The target is the pentacotripeptide-repeat region of PRORP domain-containing protein from Acer, and the binder is a small designed protein.

Target sequence: MTEKGLIPETNSYTSLIAGFSRIGEMKKAWKLFNEMQWRGCSPNAVTYTCVIDGFCKLQLMDIARSLVDEMNRNNITPDVVTYNTLMAWYQRLGDFEKAHNLFIEMKKSGILPDDIICRTLGLHAGENN

Starting binder sequence: NNNSSTTYKILLIKVKKGDPSKKAIEVVASGLTEEQATKLAKALFAAIDELYDEEYDNILFVAMEEEN

Computed backbone of the complex, before any changes:
Amino acid sequence: MTEKGLIPETNSYTSLIAGFSRIGEMKKAWKLFNEMQWRGCSPNAVTYTCVIDGFCKLQLMDIARSLVDEMNRNNITPDVVTYNTLMAWYQRLGDFEKAHNLFIEMKKSGILPDDIICRTLGLHAGENN
Amino acid sequence: NNNSSTTYKILLIKVKKGDPSKKAIEVVASGLTEEQATKLAKALFAAIDELYDEEYDNILFVAMEEEN
């Protein structure tokens, strides 16, 4: 069984994916994301969050959601940034029920809400200041 | 459906240039095992640079589980 990280290109893939995702070039970001896995480079939480955000920008929320499920299947716990990204986009798109369900899921996963999440939901972490 | 096995589909997704609220989504394969979906997605990714549409950008193939 091969150790993860034997291919030193994981950070290089993540940097390229983040850059392409940021500018909306999801064809390129997604191709690299799949290529890295095909080559045995495991995406990390940062890699997944970049791709998830990119799909959210394209309003492909079912795909973004399925990637969170993939993170869990690969024993990569979604972090605060991952959940904030999804919740913010669900709220923007008016799907408040799904945003709320993600908030519940985040708490069940042991990830504590912070002021970014409350700001995303319009609550400012329980303080509107 | 005859068996309650997990199956996969492959989506072709085209997002309209400048308007991500407008998308064309097509199922190009369905009823696949996980192995079949993986192999097909890899082949489609090899060809993805040949896909072009004047109205759309971000042309993608995505493998997803089918809901049962």

Every structure and every verdict on binding below is computed from a modelled interface; nothing here has been measured in a laboratory.

## Candidate 1: N58S

The first substitution is on strand 3 of the binder, where N58 faces the target's loop at G24 and E25 and the start of the helix that follows. The N58 side chain hydrogen-bonds to the backbone of the target's G24, M26 and K27, and also rests against M26. Serine keeps a polar group but is shorter.

By the model, N58S is about as likely to bind as the starting design, so N58 stays. S58 only grazes the target's K27, while the binder's D49, which already pairs with K31, gains a salt bridge with K27. That new charge pairing may offset the lost hydrogen bonds.

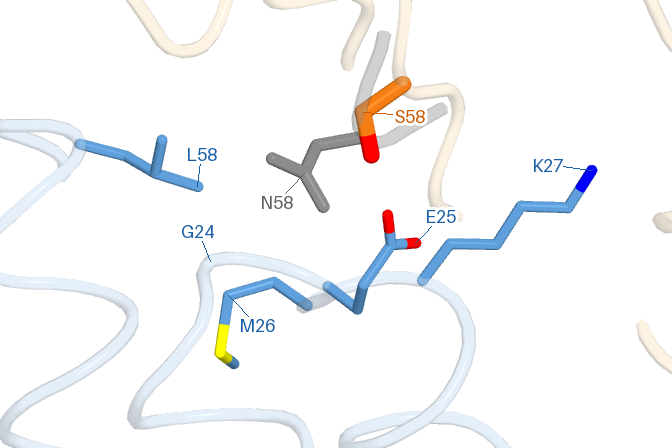
Close-up of N58S, with the old side chain in gray, the new one in orange and the target's G24, E25, M26, K27 and L58 in blue. Only one of the repeated predictions is pictured each time, with dashes for its possible hydrogen bonds; only those that persist from model to model count as bonds in the text.

## Candidate 2: L60Y

Two residues along the same strand, the binder's L60 sits against the target's K27, W30 and F55, a largely greasy patch between helices. The substitution to tyrosine brings in a larger, aromatic side chain with a polar hydroxyl.

L60Y is a poorer predicted binder than the best design so far, and leucine is kept. The result is instructive because Y60 touches more of the target, reaching M26, K27, W30, F55 and L58, and the binder's M64 gains contact with S66. Elsewhere, though, I48 loses K31, and N58 loses its hydrogen bonds to the backbone of G24 and M26. The bulkier ring may fit only at its neighbors' expense.

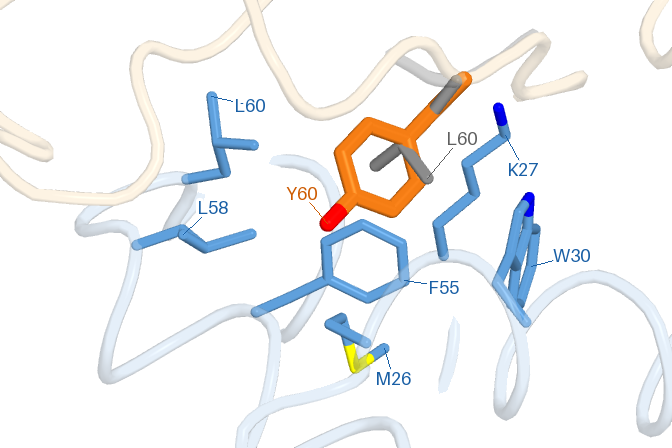
Close-up of L60Y beside the target's M26, K27, W30, F55, L58 and L60.

## Candidate 3: L60E

The same binder position is tried again, now with glutamate. The leucine being replaced still lies against the target's K27, W30 and F55, and the new side chain is of middling size but negatively charged.

This substitution is expected to hurt binding badly, and L60 stays. The model finds no placement of the variant it can trust, so there are no new contacts to interpret. A likely reason is that a charge is poorly suited to a site lined by W30 and F55, even with the positive K27 nearby.

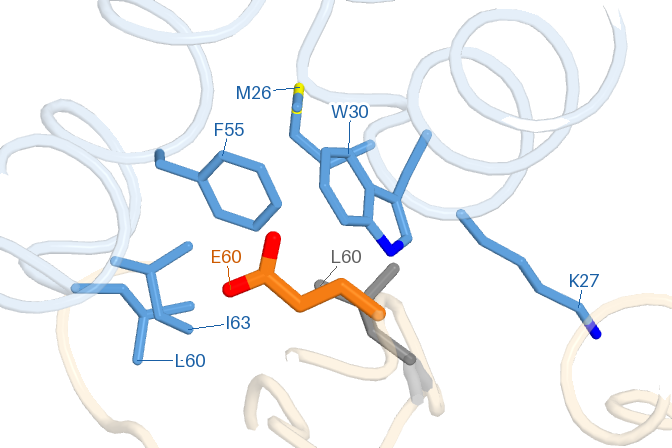
Close-up of L60E, laid onto the earlier design's pose, with the target's M26, K27, W30, F55, L60 and I63.

## Candidate 4: F45D

Attention moves to helix 1 of the binder, where F45 rests against the target's W30 and N34. Aspartate replaces a large aromatic ring with a short, negatively charged side chain.

F45D ranks far worse than the best design so far and is not carried forward. Again the predicted complex is too uncertain to yield dependable contacts. The probable cause is the loss of a broad, greasy surface facing W30, with a charge put in its place.

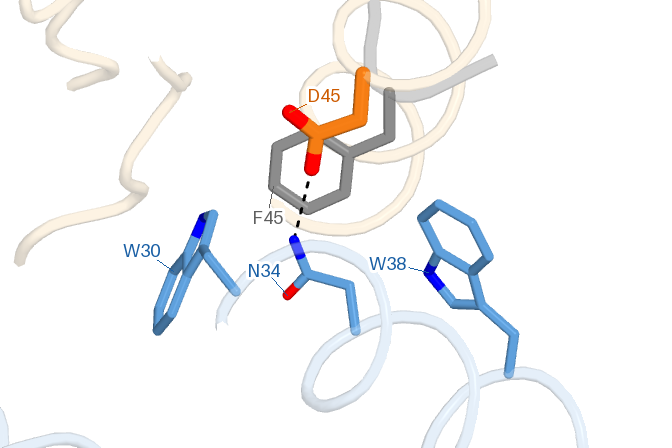
Close-up of F45D near the target's W30, N34 and W38.

## Candidate 5: M64Y

M64 lies toward the end of strand 3, where it touches the target's D62. The substitution exchanges a flexible, greasy side chain for a bulky aromatic one carrying a hydroxyl.

The model makes M64Y much less likely to bind, so methionine remains. No reliable arrangement of the complex emerges. M64's single listed contact does not explain so large a drop, and the cause is best left open.

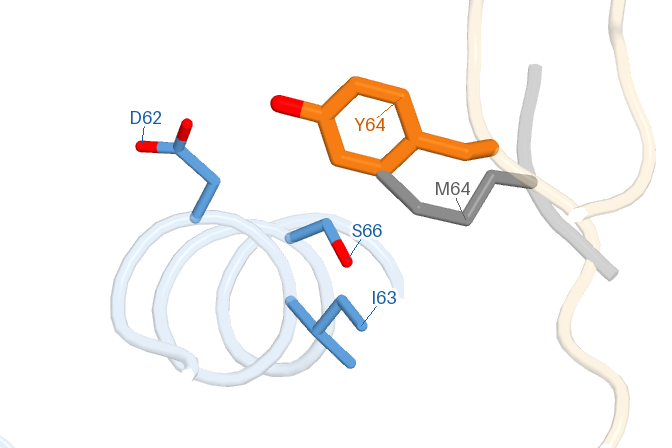
Close-up of M64Y around the target's D62, I63 and S66.

## Candidate 6: K23M

K23 is on strand 2 of the binder. Its side chain hydrogen-bonds to the backbone of the target's L58 and also lies along the target's L60. Methionine is similarly long and can still offer a greasy surface, but it has no positive charge.

K23M is computed to be unfavorable, by a plain margin, and the lysine is retained. The model is unsure how this variant would sit, so its contacts cannot be compared. One reasonable inference is that methionine can keep the greasy part of lysine's role but not its polar one.

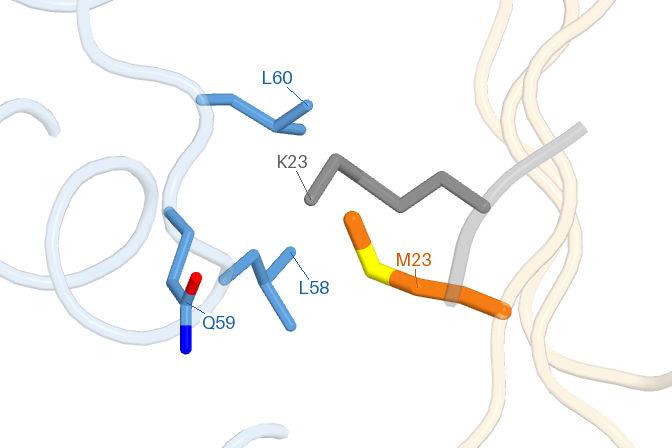
Close-up of K23M by the target's L58, Q59 and L60.

## Candidate 7: I13M

On strand 1, the binder's I13 nestles against the target's L60 and I63. This substitution swaps one greasy side chain for another: isoleucine is compact and branched, methionine longer and unbranched.

I13M ranks worse than the best design so far, and I13 is kept. With no dependable pose for the variant, the contacts cannot show why. Since both residues are uncharged and greasy, the difference may lie in size and shape.

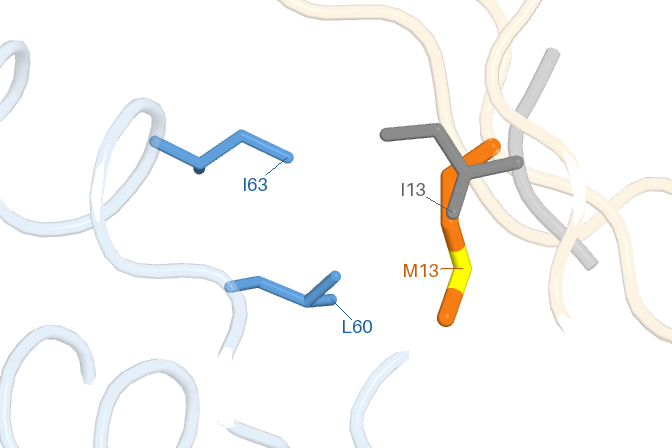
Close-up of I13M facing the target's L60 and I63.

## Candidate 8: F45Y

This candidate returns to helix 1, where F45 still touches the target's W30 and N34. Tyrosine keeps the aromatic ring and adds a single hydroxyl.

F45Y is a better predicted binder and becomes the best design so far, so later candidates carry Y45. The new side chain hydrogen-bonds to the target's W30 and rests against W30, K31 and W38. There are losses too: the binder's L60 no longer touches F55, and M64 no longer touches D62. The likely gain is a polar group added without giving up the ring.

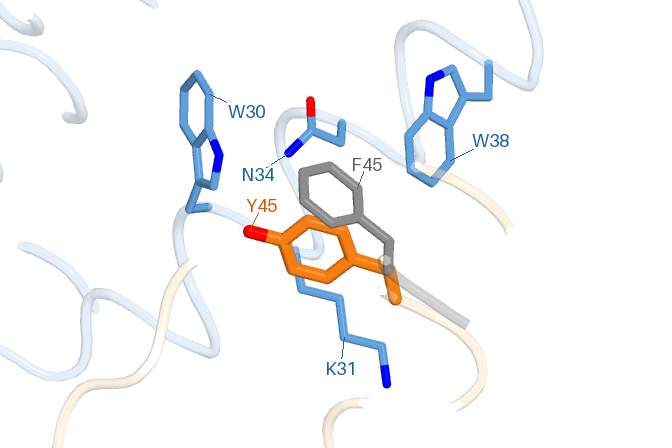
Close-up of F45Y among the target's W30, K31, N34 and W38.

## Candidate 9: N58Q

Position 58 on strand 3 comes up again, now in the design with Y45. Here the N58 side chain hydrogen-bonds to the backbone of the target's G24, M26 and K27. Glutamine has the same kind of polar group on a side chain one carbon longer.

The substitution is expected to help, and Q58 is carried forward in the new best design. Q58 hydrogen-bonds to the target's E25 and lies against it, while keeping its bonds to the backbone of M26 and K27. Around it, K17 gains a hydrogen bond to the backbone of I23, K23 gains one to the backbone of Q59, and L60 touches F55 again. In exchange, Y45 stops resting against W30 and I48 leaves K27. The extra length probably lets the polar group reach E25.

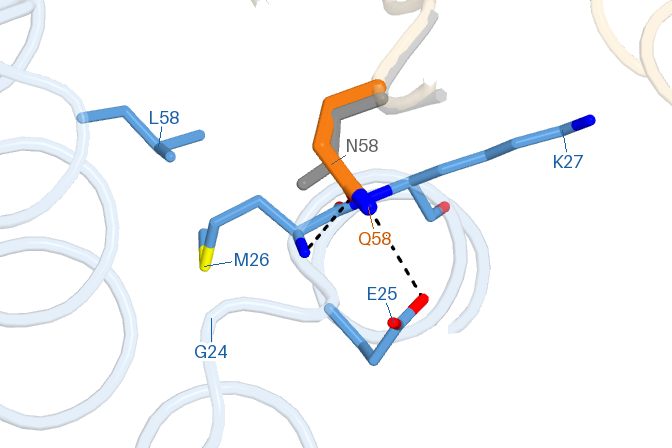
Close-up of N58Q with the target's G24, E25, M26, K27 and L58.

## Candidate 10: F61T

F61, also on strand 3, is listed with one contact: its backbone, not its side chain, hydrogen-bonds to the target's W30. Threonine is smaller and polar, and has no aromatic ring.

By the model, F61T is far less likely to bind, so F61 stays. No trustworthy pose is available. Threonine has a backbone as well, so the listed hydrogen bond does not account for the fall. Losing a large aromatic side chain may matter in a way the target contacts do not reveal.

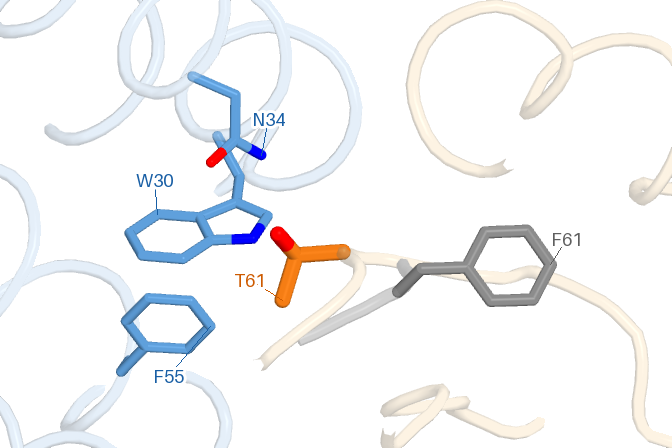
Close-up of F61T, laid onto the earlier design's pose, near the target's W30, N34 and F55.

## Candidate 11: S21Q

S21 is in a loop of the binder, at the margin of the interface, where it makes only slight contact with the target's Q59. Glutamine is longer but also polar and uncharged.

S21Q ranks level with the best design so far, and S21 is kept. The new side chain makes the same faint contact with Q59. Extra length at this edge seems to find nothing more to hold.

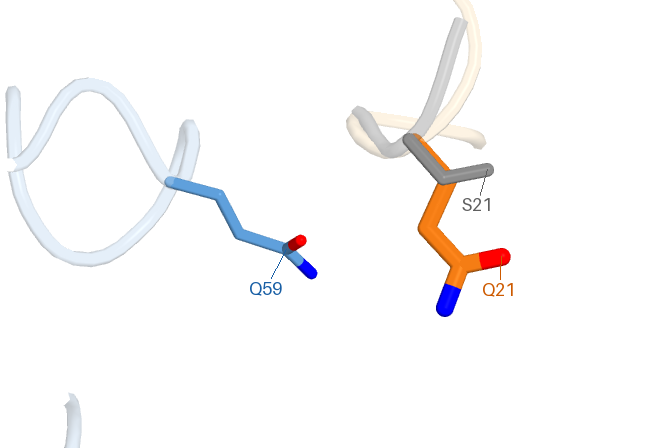
Close-up of S21Q and the target's Q59.

## Candidate 12: A41M

A41 is on helix 1 and touches the target's W38 with its very small side chain. Methionine is much larger, still greasy and uncharged.

A41M is computed to be favorable and becomes the best design so far, joining Y45 and Q58. M41 meets the same residue, W38, while K23 loses its hydrogen bond to the backbone of Q59. The improvement probably reflects the larger greasy surface now offered to a broad aromatic partner.

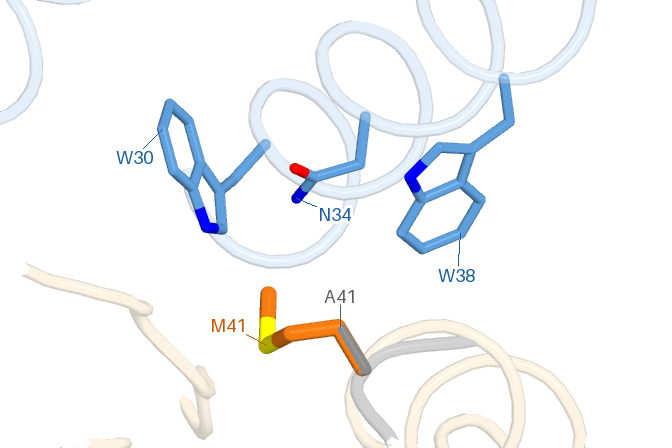
Close-up of A41M next to the target's W30, N34 and W38.

## Candidate 13: Y45F

This substitution puts phenylalanine back at position 45, now in the company of M41 and Q58. In the current design, Y45 rests against the target's K31 and W38.

Y45F is a poorer predicted binder, so the tyrosine stays. The ring of F45 actually touches more residues: W30, K31, N34 and W38. What it lacks is the hydroxyl, which seems to be worth having here, although no hydrogen bond from Y45 is listed in this design.

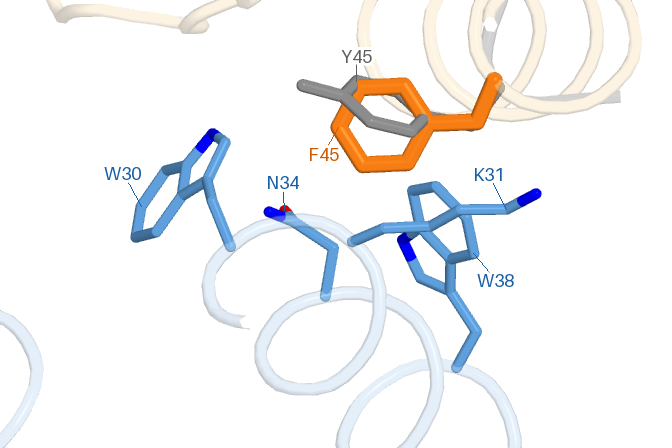
Close-up of Y45F amid the target's W30, K31, N34 and W38.

## Candidate 14: L51M

L51 occupies a loop after helix 1 and makes only passing contact with the target's K27. Methionine is a similarly greasy side chain, though unbranched.

The model sees no real difference in binding, and L51 is retained. In the variant, the backbone of M51 hydrogen-bonds to K27, but the binder's L60 loses its own contact with that residue. So similar a side chain may simply change little.

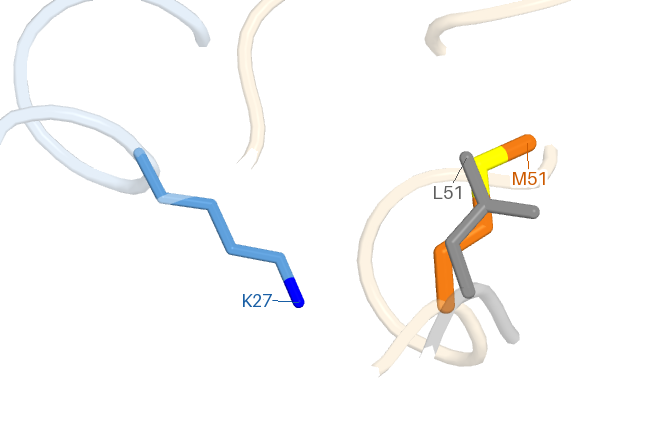
Close-up of L51M at the target's K27.

## Candidate 15: K17E

K17, in a loop of the binder, rests against the target's G24 and forms a salt bridge with E25. Glutamate reverses the charge.

K17E ranks about the same as the best design so far, and K17 is kept. E17 has no lasting contact with the target, as expected when one negative side chain faces another. Nearby, Q58 loses its hydrogen bond to E25 but gains one to the backbone of G24, and P20 loses L58. The salt bridge appears to contribute little by itself, or its loss is offset.

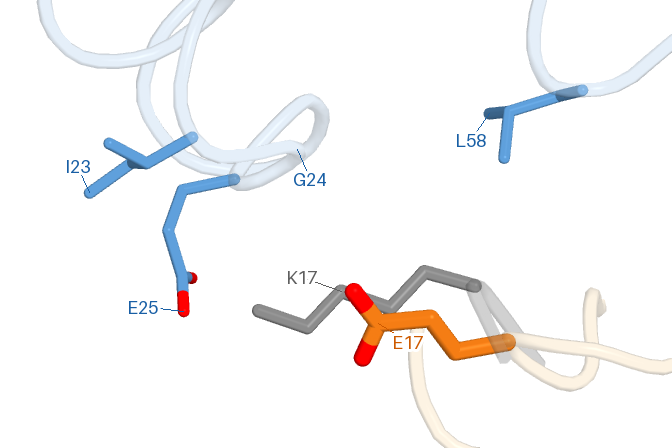
Close-up of K17E near the target's I23, G24, E25 and L58.

## Candidate 16: L60K

L60 is tested once more, this time with lysine. In the current design the leucine lies against the target's M26, K27, W30 and F55. Lysine is longer and positively charged.

L60K is expected to hurt severely, and the leucine stays. The model offers no pose firm enough to interpret. A charged group is again a likely misfit beside W30 and F55, and this one also faces the like charge of K27.

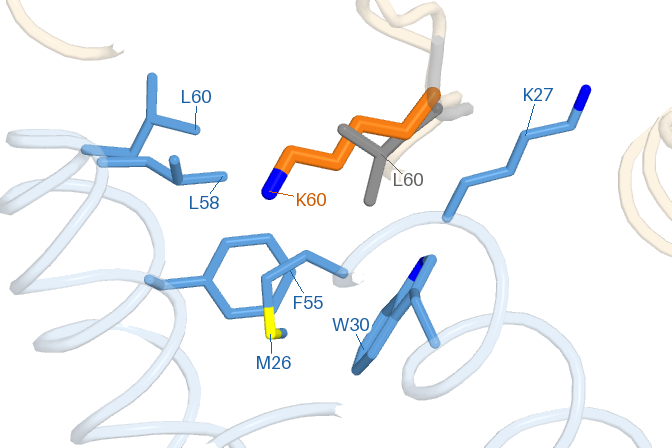
Close-up of L60K, laid onto the earlier design's pose, with the target's M26, K27, W30, F55, L58 and L60.

## The final design

The best design overall carries F45Y, N58Q and A41M together, and ranks far better than the starting design.

Final binder sequence: NNNSSTTYKILLIKVKKGDPSKKAIEVVASGLTEEQATKLMKALYAAIDELYDEEYDQILFVAMEEEN

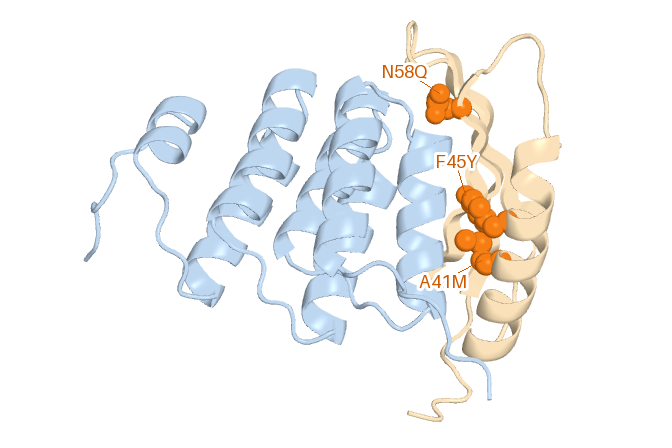
The whole final complex, with the target in pale blue, the binder in pale orange and the side chains that differ from the start as orange spheres.

## What this target wants from a binder

The predictions favor a greasy center with polar contacts around it. At position 60, facing the target's M26, K27, W30 and F55, leucine ranks above every alternative tried: tyrosine is worse, and either charge is much worse. Position 13, against the target's L60 and I63, favors isoleucine even over another greasy residue.

Along helix 1, the target's W30, K31 and W38 call for an aromatic side chain at position 45, preferably tyrosine. Phenylalanine ranks lower in both settings where the two are compared, and aspartate does very badly. Position 41 favors methionine over alanine against W38.

At the rim, position 58 suits a polar side chain that can reach the target's E25 and the nearby backbone. Glutamine ranks above asparagine, while serine merely matches asparagine. Lysine is preferred to methionine at position 23, though its hydrogen bonds come and go among the better designs, so its exact role is uncertain. Positions 17, 21 and 51 tolerate the single changes tried.

The main things to avoid are charges at positions 45 and 60, and the assumption that more contact means better binding: Y60 and F45 both touch more of the target than the residues they replace, yet rank worse. F61 and M64 are also best left alone, for reasons the contacts do not make clear.